Designing a minibinder against the molybdopterin synthase sulfur carrier subunit

The site on this Alteromonas protein mixes hydrophobic side chains with polar and charged ones across strands, loops and a helical stretch. The chemical problem is to cover the former without stripping water from the latter and offering nothing in return.

Target sequence: MMKVKLFAQIREVTGTESLEMAVPDDATIEGVRQALMAKGPQWQQALSANVLCACNQTLCDGTMVVSEQDEVAFFPPVTGG

Starting binder, 87 residues: SLSGIKVDVYDAYTLNLVDYGTLDENGEFVFSSDEYKDYLFYFTKEDGEQIGIAVFDKDDGKASLYPSDKKEKFKLKIILNKILKLQ

The two are predicted to dock like this:
Amino acid sequence: MMKVKLFAQIREVTGTESLEMAVPDDATIEGVRQALMAKGPQWQQALSANVLCACNQTLCDGTMVVSEQDEVAFFPPVTGG
Amino acid sequence: SLSGIKVDVYDAYTLNLVDYGTLDENGEFVFSSDEYKDYLFYFTKEDGEQIGIAVFDKDDGKASLYPSDKKEKFKLKIILNKILKLQ
């Protein structure tokens, strides 16, 4: 299982601060984002913009590979999106 | 050198900008507030490249740092004044 943390407006819109999930078939940050967006319309709303991402407390982009026990974080874009 | 890195500070709930400035030569930014709430700190280069985010959680009293490069050592000093209760 990997862990996902959601901050600020993403946390407020989804009602979720953190969750555990299986590593998706597409084992990247983008694969995680897509899997979360499939959970429902609030998730799609919160994560469809150009959100910022981190893996294990380091900022990264959507191509970063993820594994079991990784921690992924999403942050709202501040320049719009 | 972290000098000249832009810092923008947002209310974590509303995403309103509440403060801004730059890191000094020691890579430090000082933020003061009378409000006990969560804050986001976005660190960018002059060209707009995002190089770090800090999340201040009022319940922990600490900021968690998410740098783009683990060698970057941002220093964030946060001073939250207590709000005096009823006189």

All structures and changes in binding here come from computation, not experiment. Mutations are always in the binder, and each mutant is built on and compared with the best design so far, the incumbent.

1. Tyr42Phe + Gly52Ser + Leu65Phe. Tyr42 rests on target Leu52 and Val78 and hydrogen-bonds to the target's Pro76 backbone; Gly52 and Leu65 graze target Leu59 and Gln57, respectively. The mutant is predicted to be a far worse binder than the starting design. No reliable pose emerges. Losing the tyrosine hydroxyl could be responsible, as could either larger side chain.

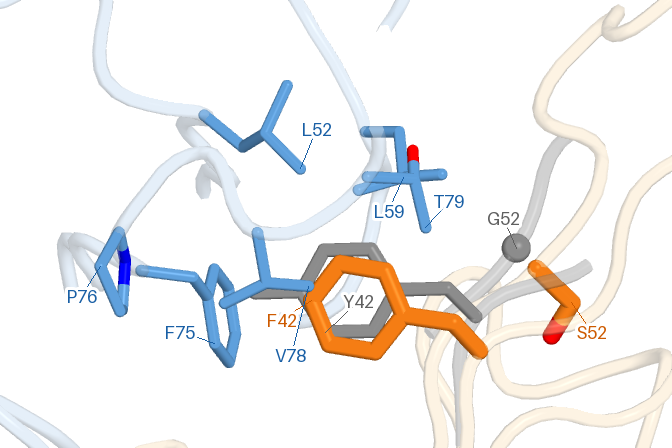
Tyr42Phe and Gly52Ser by target Leu52, Leu59 and Pro76, with old side chains gray, new ones orange and target residues blue. Here and below, any dashes link polar atoms that lie close in one sampled model; the text counts only contacts that most of the models share.

2. Gln50Ile + Val55Ala + Ser64Glu. Gln50 brushes target Leu52 and Leu59, Val55 lies against target Phe7 and Phe75, and Ser64 has no lasting partner. The predicted outcome is a gain, and this mutant becomes the incumbent. Ile50 packs against target Leu52, Ala55 retains target Phe7, and Glu64 forms a salt bridge with target Lys5. Both the hydrophobic contact and the charge pair plausibly help, though neither is isolated.

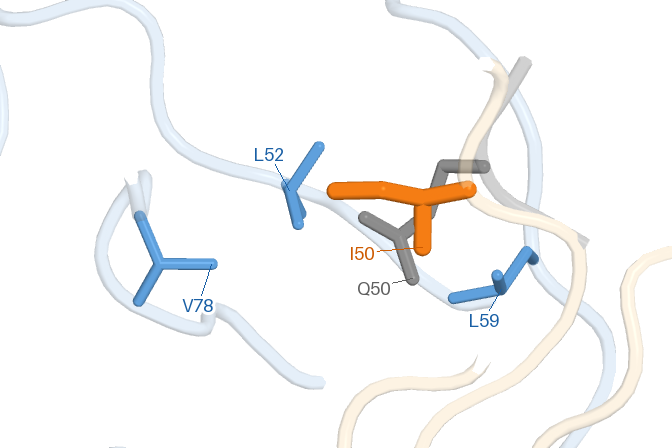
Gln50Ile beside target Leu52, Leu59 and Val78.

3. Tyr66Asp. This strand tyrosine covers target Phe7, Ala54, Gln57, Leu59, Ala73 and Phe75. The mutation likely disfavors complex formation strongly. Asp66 finds no steady partner and the binder shifts, losing the Glu64 salt bridge and Pro67's backbone hydrogen bond to target Leu59. A small carboxylate is presumably a poor cover for this mostly nonpolar patch.

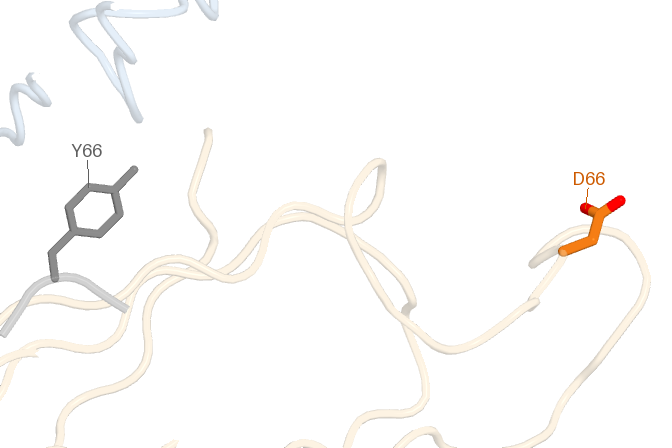
Tyr66Asp, with no target residue near enough to draw.

4. Leu15Met. Loop residue Leu15 touches target Gln9 and Pro76. Carrying methionine, the binder is improved in predicted binding and becomes the incumbent. Met15 also reaches target Ala8, and neighboring Thr14 gains a backbone hydrogen bond to target Gln9. The longer, unbranched chain may let the loop settle more closely.

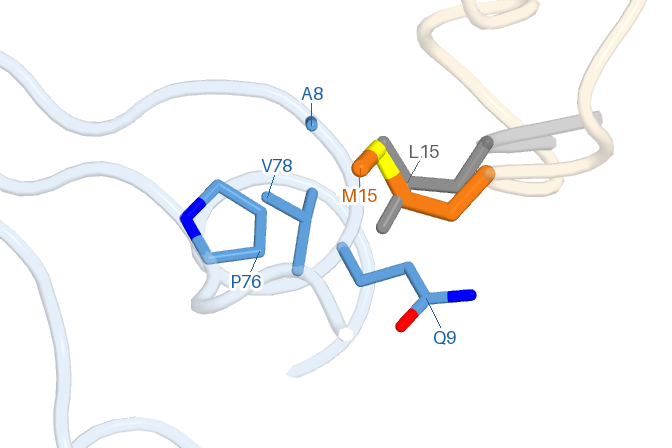
Leu15Met among target Ala8, Gln9 and Pro76.

5. Glu35Leu + Asp60Ser + Ala63Val. None of these positions steadily touches the target. Put simply, the mutant is expected to stick less tightly than the incumbent. The replacements make no steady contacts either, so the interface does not explain the loss.

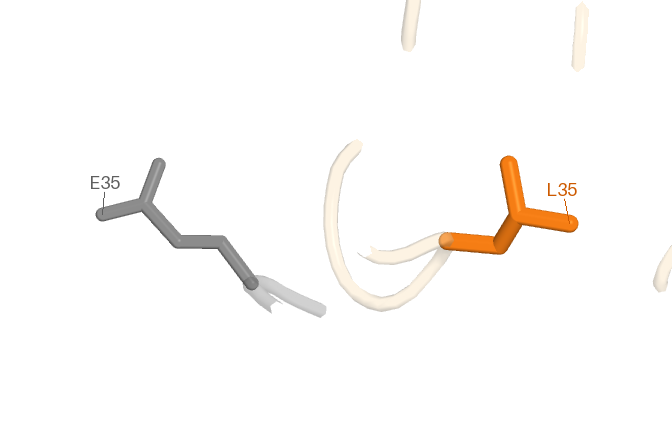
Glu35Leu, with no target residue within drawing range.

6. Met15Val + Ile53Tyr + Ala55Ile. Met15 meets target Ala8, Gln9 and Pro76; Ile53 sits on target Leu52, Leu59 and Phe75; Ala55 faces target Phe7. This mutant is a far worse binder in the prediction. Its pose is uncertain. Enlarging two nearby strand residues may crowd the interface, while valine shortens the loop's reach.

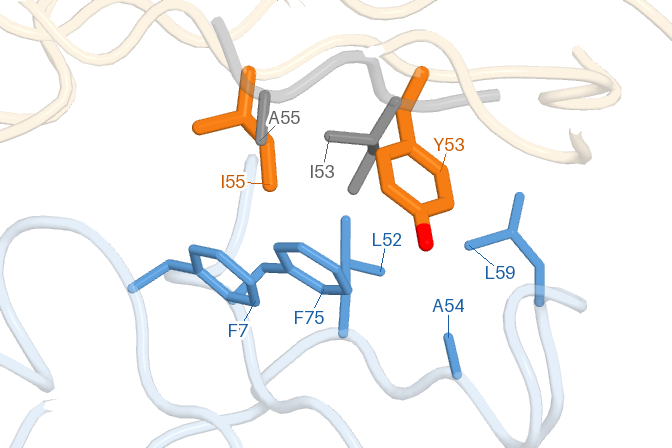
Ile53Tyr and Ala55Ile against target Phe7, Leu52, Leu59 and Phe75.

7. Tyr13Lys + Leu80Arg. Tyr13 leans on target Glu12, while Leu80 has no steady target contact. Against the incumbent, the computed outcome is a loss. Lys13 still touches target Glu12 and Arg80 gains no partner. Elsewhere, binder Ala12 and Leu40 take over target Ala8 from Met15, and the Pro67 backbone bond disappears. Either mutation might cause this rearrangement.

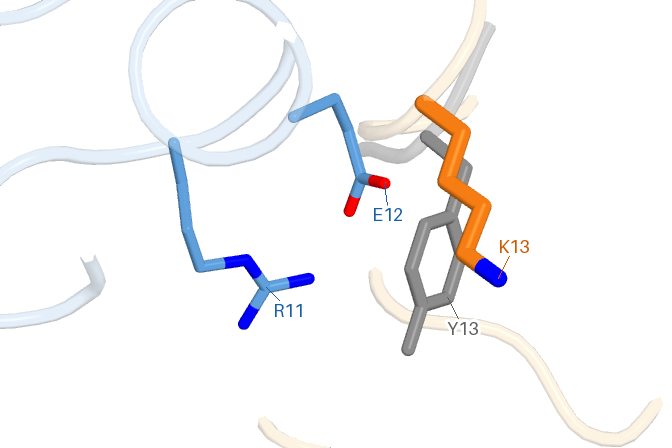
Tyr13Lys near target Arg11 and Glu12.

8. Tyr13Lys + Leu65Gln. Tyr13 again starts against target Glu12, and Leu65 skims target Gln57. The pair likely favors complex formation and is carried forward. The mutated positions keep their contacts, while Glu64 gains a hydrogen bond to target Gln57. Lysine suits an acidic neighbor, although no salt bridge appears. Its presence here suggests that Arg80 was the liability in mutant 7.

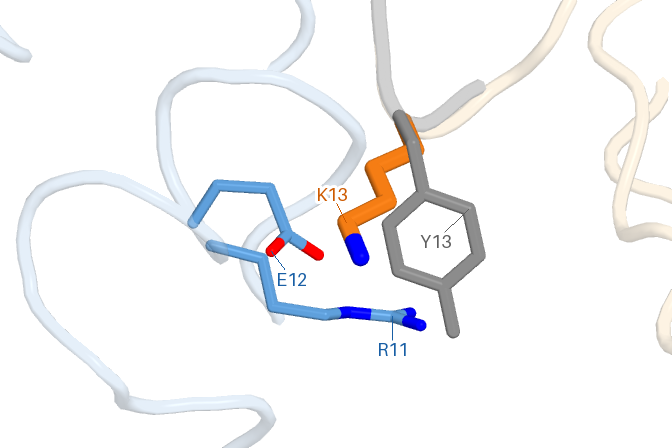
Tyr13Lys alongside target Arg11 and Glu12.

9. Tyr10Trp + Ile50Leu. Tyr10 contacts target Val78, and Ile50 contacts target Leu52. With both mutations, predicted binding is essentially unchanged, so the incumbent stays. Trp10 keeps its partner and Leu50 adds target Leu59, but Ile53 loses target Leu52. These conservative swaps seem merely to redistribute hydrophobic packing.

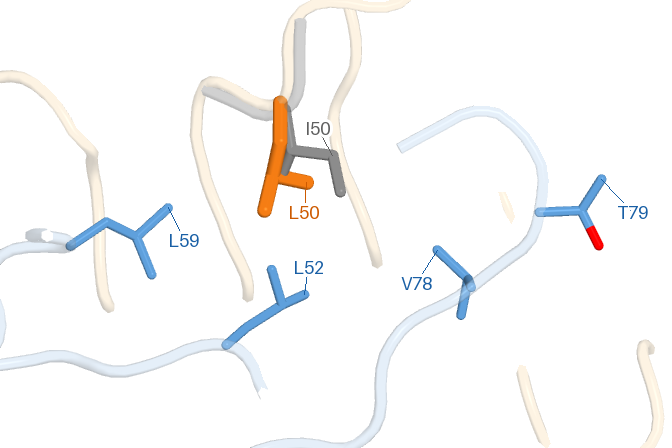
Ile50Leu near target Leu52, Leu59 and Val78.

10. Lys70Leu. This loop lysine lies along target Thr58. The mutation is expected to make the binder stick much less tightly. Leu70 has no steady contact, and the hydrogen bonds from Glu64 to target Gln57 and from Pro67 to target Leu59 vanish. Lysine's long, polar-tipped chain may help seat this edge of the interface.

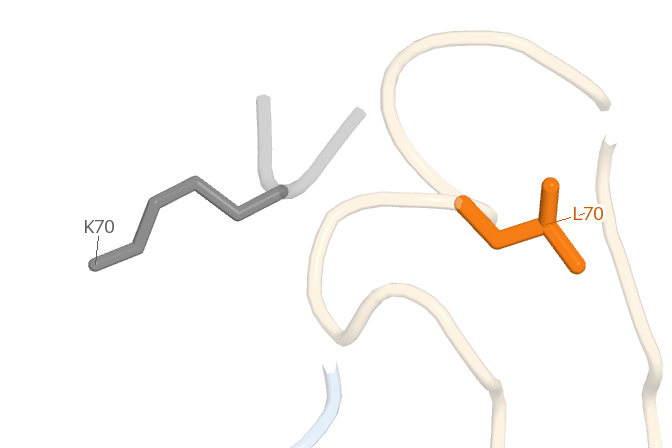
Lys70Leu, with no target residue close enough to show.

11. Gln65Met. Gln65 only grazes target Gln57. The mutant is modelled as a worse binder than the incumbent. Met65 makes the same faint contact, but Glu64 loses its hydrogen bond to target Gln57. That bond is also absent with leucine, so glutamine probably helps indirectly, by supporting its neighbor.

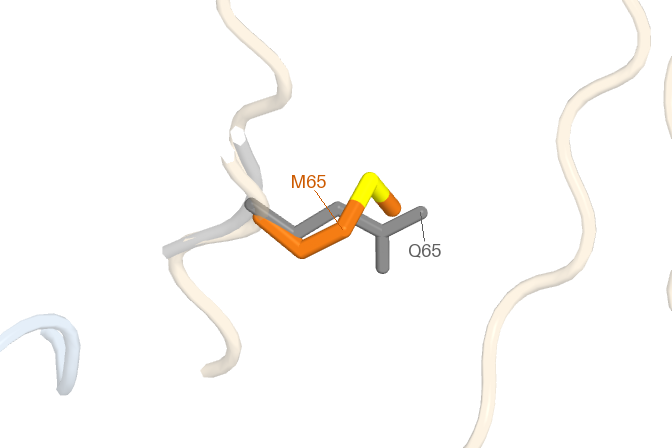
Gln65Met, drawn without target residues because none is close enough.

12. Met15Asn + Ala55Tyr + Gln65Arg. Met15 packs against target Ala8, Gln9 and Pro76, Ala55 touches target Phe7, and Gln65 brushes target Gln57. The predicted outcome is a large loss. Asn15 merely skims target Gln9 and Thr79, Tyr55 adds a hydrogen bond to target Arg11, and Arg65 stays marginal. New hydrogen bonds apparently cannot repay the lost loop packing and the bonds that Thr14 and Glu64 give up.

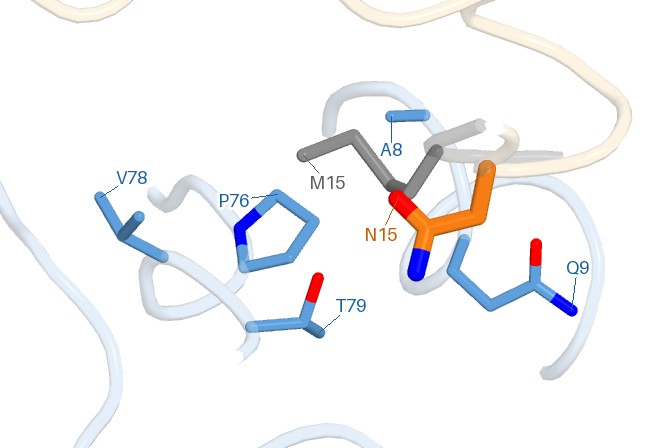
Met15Asn by target Ala8, Gln9, Pro76 and Thr79.

13. Lys13Tyr + Gly52Ala + Glu64Lys. Lys13 touches target Glu12, Gly52 grazes target Leu59, and Glu64 pairs with target Lys5 and Gln57. The combination likely disfavors complex formation by a wide margin. Positions 13 and 52 keep their contacts, but Lys64 places a positive charge beside target Lys5. Repulsion replacing a salt bridge is the most plausible cause.

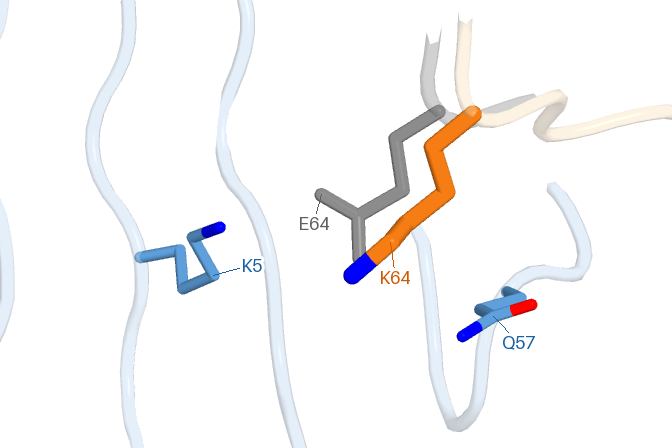
Glu64Lys next to target Lys5 and Gln57.

14. Leu40Phe + Glu64Gly. Leu40 lightly touches target Phe7, Ala8 and Pro76, while Glu64 bonds to target Lys5 and Gln57. Carrying both mutations, the binder is severely impaired in predicted binding. Phe40 packs more fully on the same partners, but Gly64 has none. Losing the glutamate's bonds probably dominates, and glycine may also loosen the strand.

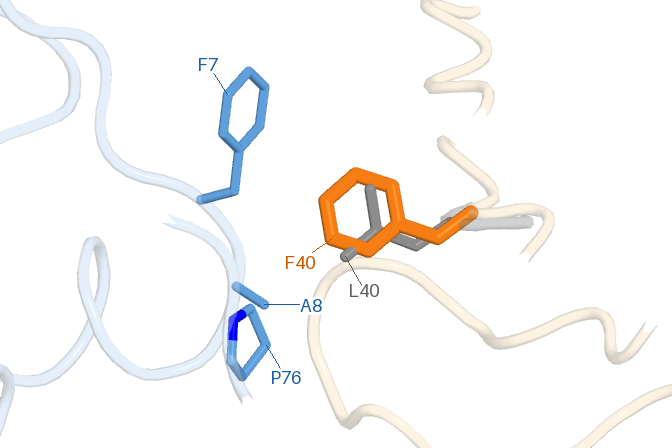
Leu40Phe facing target Phe7, Ala8 and Pro76.

15. Lys13Asn + Tyr66Trp. Lys13 rests on target Glu12; Tyr66 now covers target Phe7, Ala54, Gln57, Ala73 and Phe75. The mutant is expected to stick less tightly. Trp66 keeps these partners and adds target Leu59, whereas Asn13 only brushes target Arg11 and Glu12. Either the weakened loop contact or the bulkier ring could be at fault.

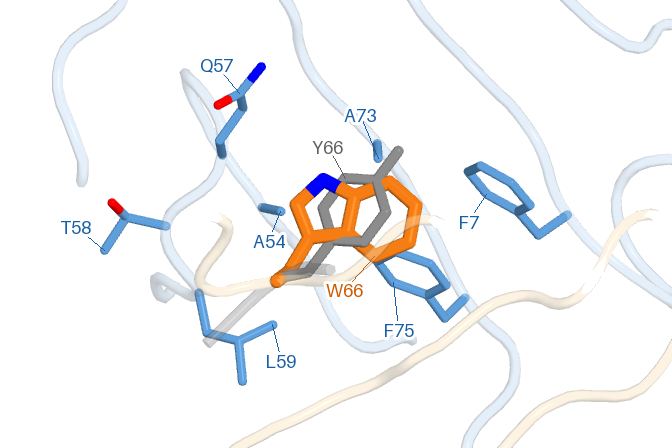
Tyr66Trp over target Phe7, Ala54, Leu59 and Phe75.

16. Tyr66Phe. Tyr66 again starts on the patch around target Phe7 and Phe75. The mutant is predicted to be about as good a binder as the incumbent, which is retained. Phe66 preserves the packing and adds target Leu59, suggesting that the ring matters here and the hydroxyl is dispensable.

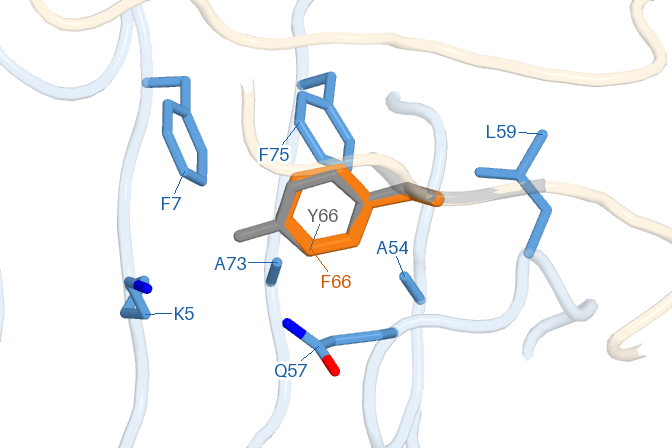
Tyr66Phe over target Phe7, Gln57, Leu59 and Phe75.

17. Ala12Met + Ile53Phe + Tyr66Val. Ala12 grazes target Ala8 and Gln9, Ile53 contacts target Leu52, Leu59 and Phe75, and Tyr66 covers the adjoining patch. The computed outcome is a large loss. No dependable pose is found. Removing the ring at 66 or adding bulk at 12 or 53 could each be responsible.

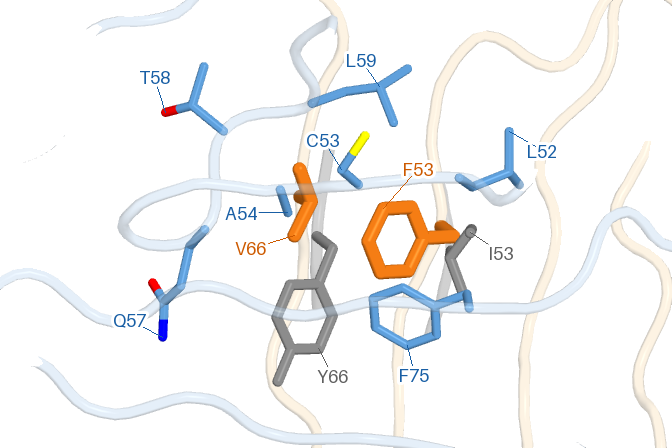
Tyr66Val and Ile53Phe near target Leu52, Ala54, Leu59 and Phe75.

The best design overall is mutant 8, which accumulates Tyr13Lys + Leu15Met + Gln50Ile + Val55Ala + Ser64Glu + Leu65Gln. Its interface is modelled with confidence, and it is predicted to bind far better than the starting design.

Final sequence: SLSGIKVDVYDAKTMNLVDYGTLDENGEFVFSSDEYKDYLFYFTKEDGEIIGIAAFDKDDGKAEQYPSDKKEKFKLKIILNKILKLQ

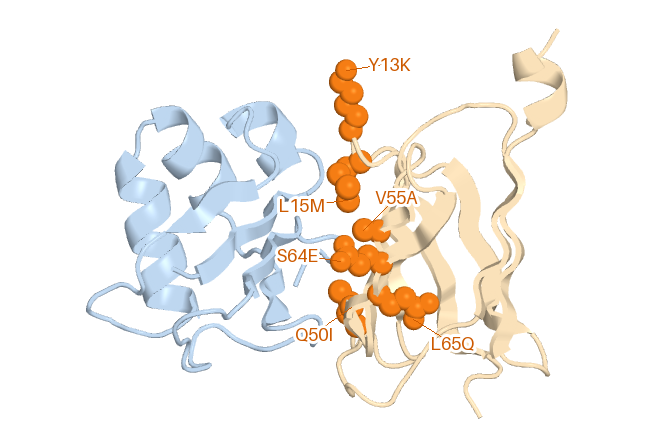
The final complex, with the target pale blue, the binder pale orange and side chains that differ from the start as orange spheres.

The predictions favor a hydrophobic center with matched polar edges. Binder position 66 wants tyrosine or phenylalanine over target Phe7 and Phe75, flanked by modest aliphatic residues at 50, 53 and 55. Tyr42 and an aromatic at 10 cover target Val78 in all the favored designs. Methionine suits position 15, against target Ala8, Gln9 and Pro76, and lysine is accepted at 13, beside target Glu12. At the other edge, the models favor Glu64 facing target Lys5 and Gln57, glutamine at 65, and Lys70 along target Thr58, with Pro67's backbone bond to target Leu59 intact.

They disfavor aspartate at 66, methionine at 65 and leucine at 70. On the weaker evidence of combined mutations, they also argue against lysine or glycine at 64, short side chains at 15, and extra bulk at 53 and 55.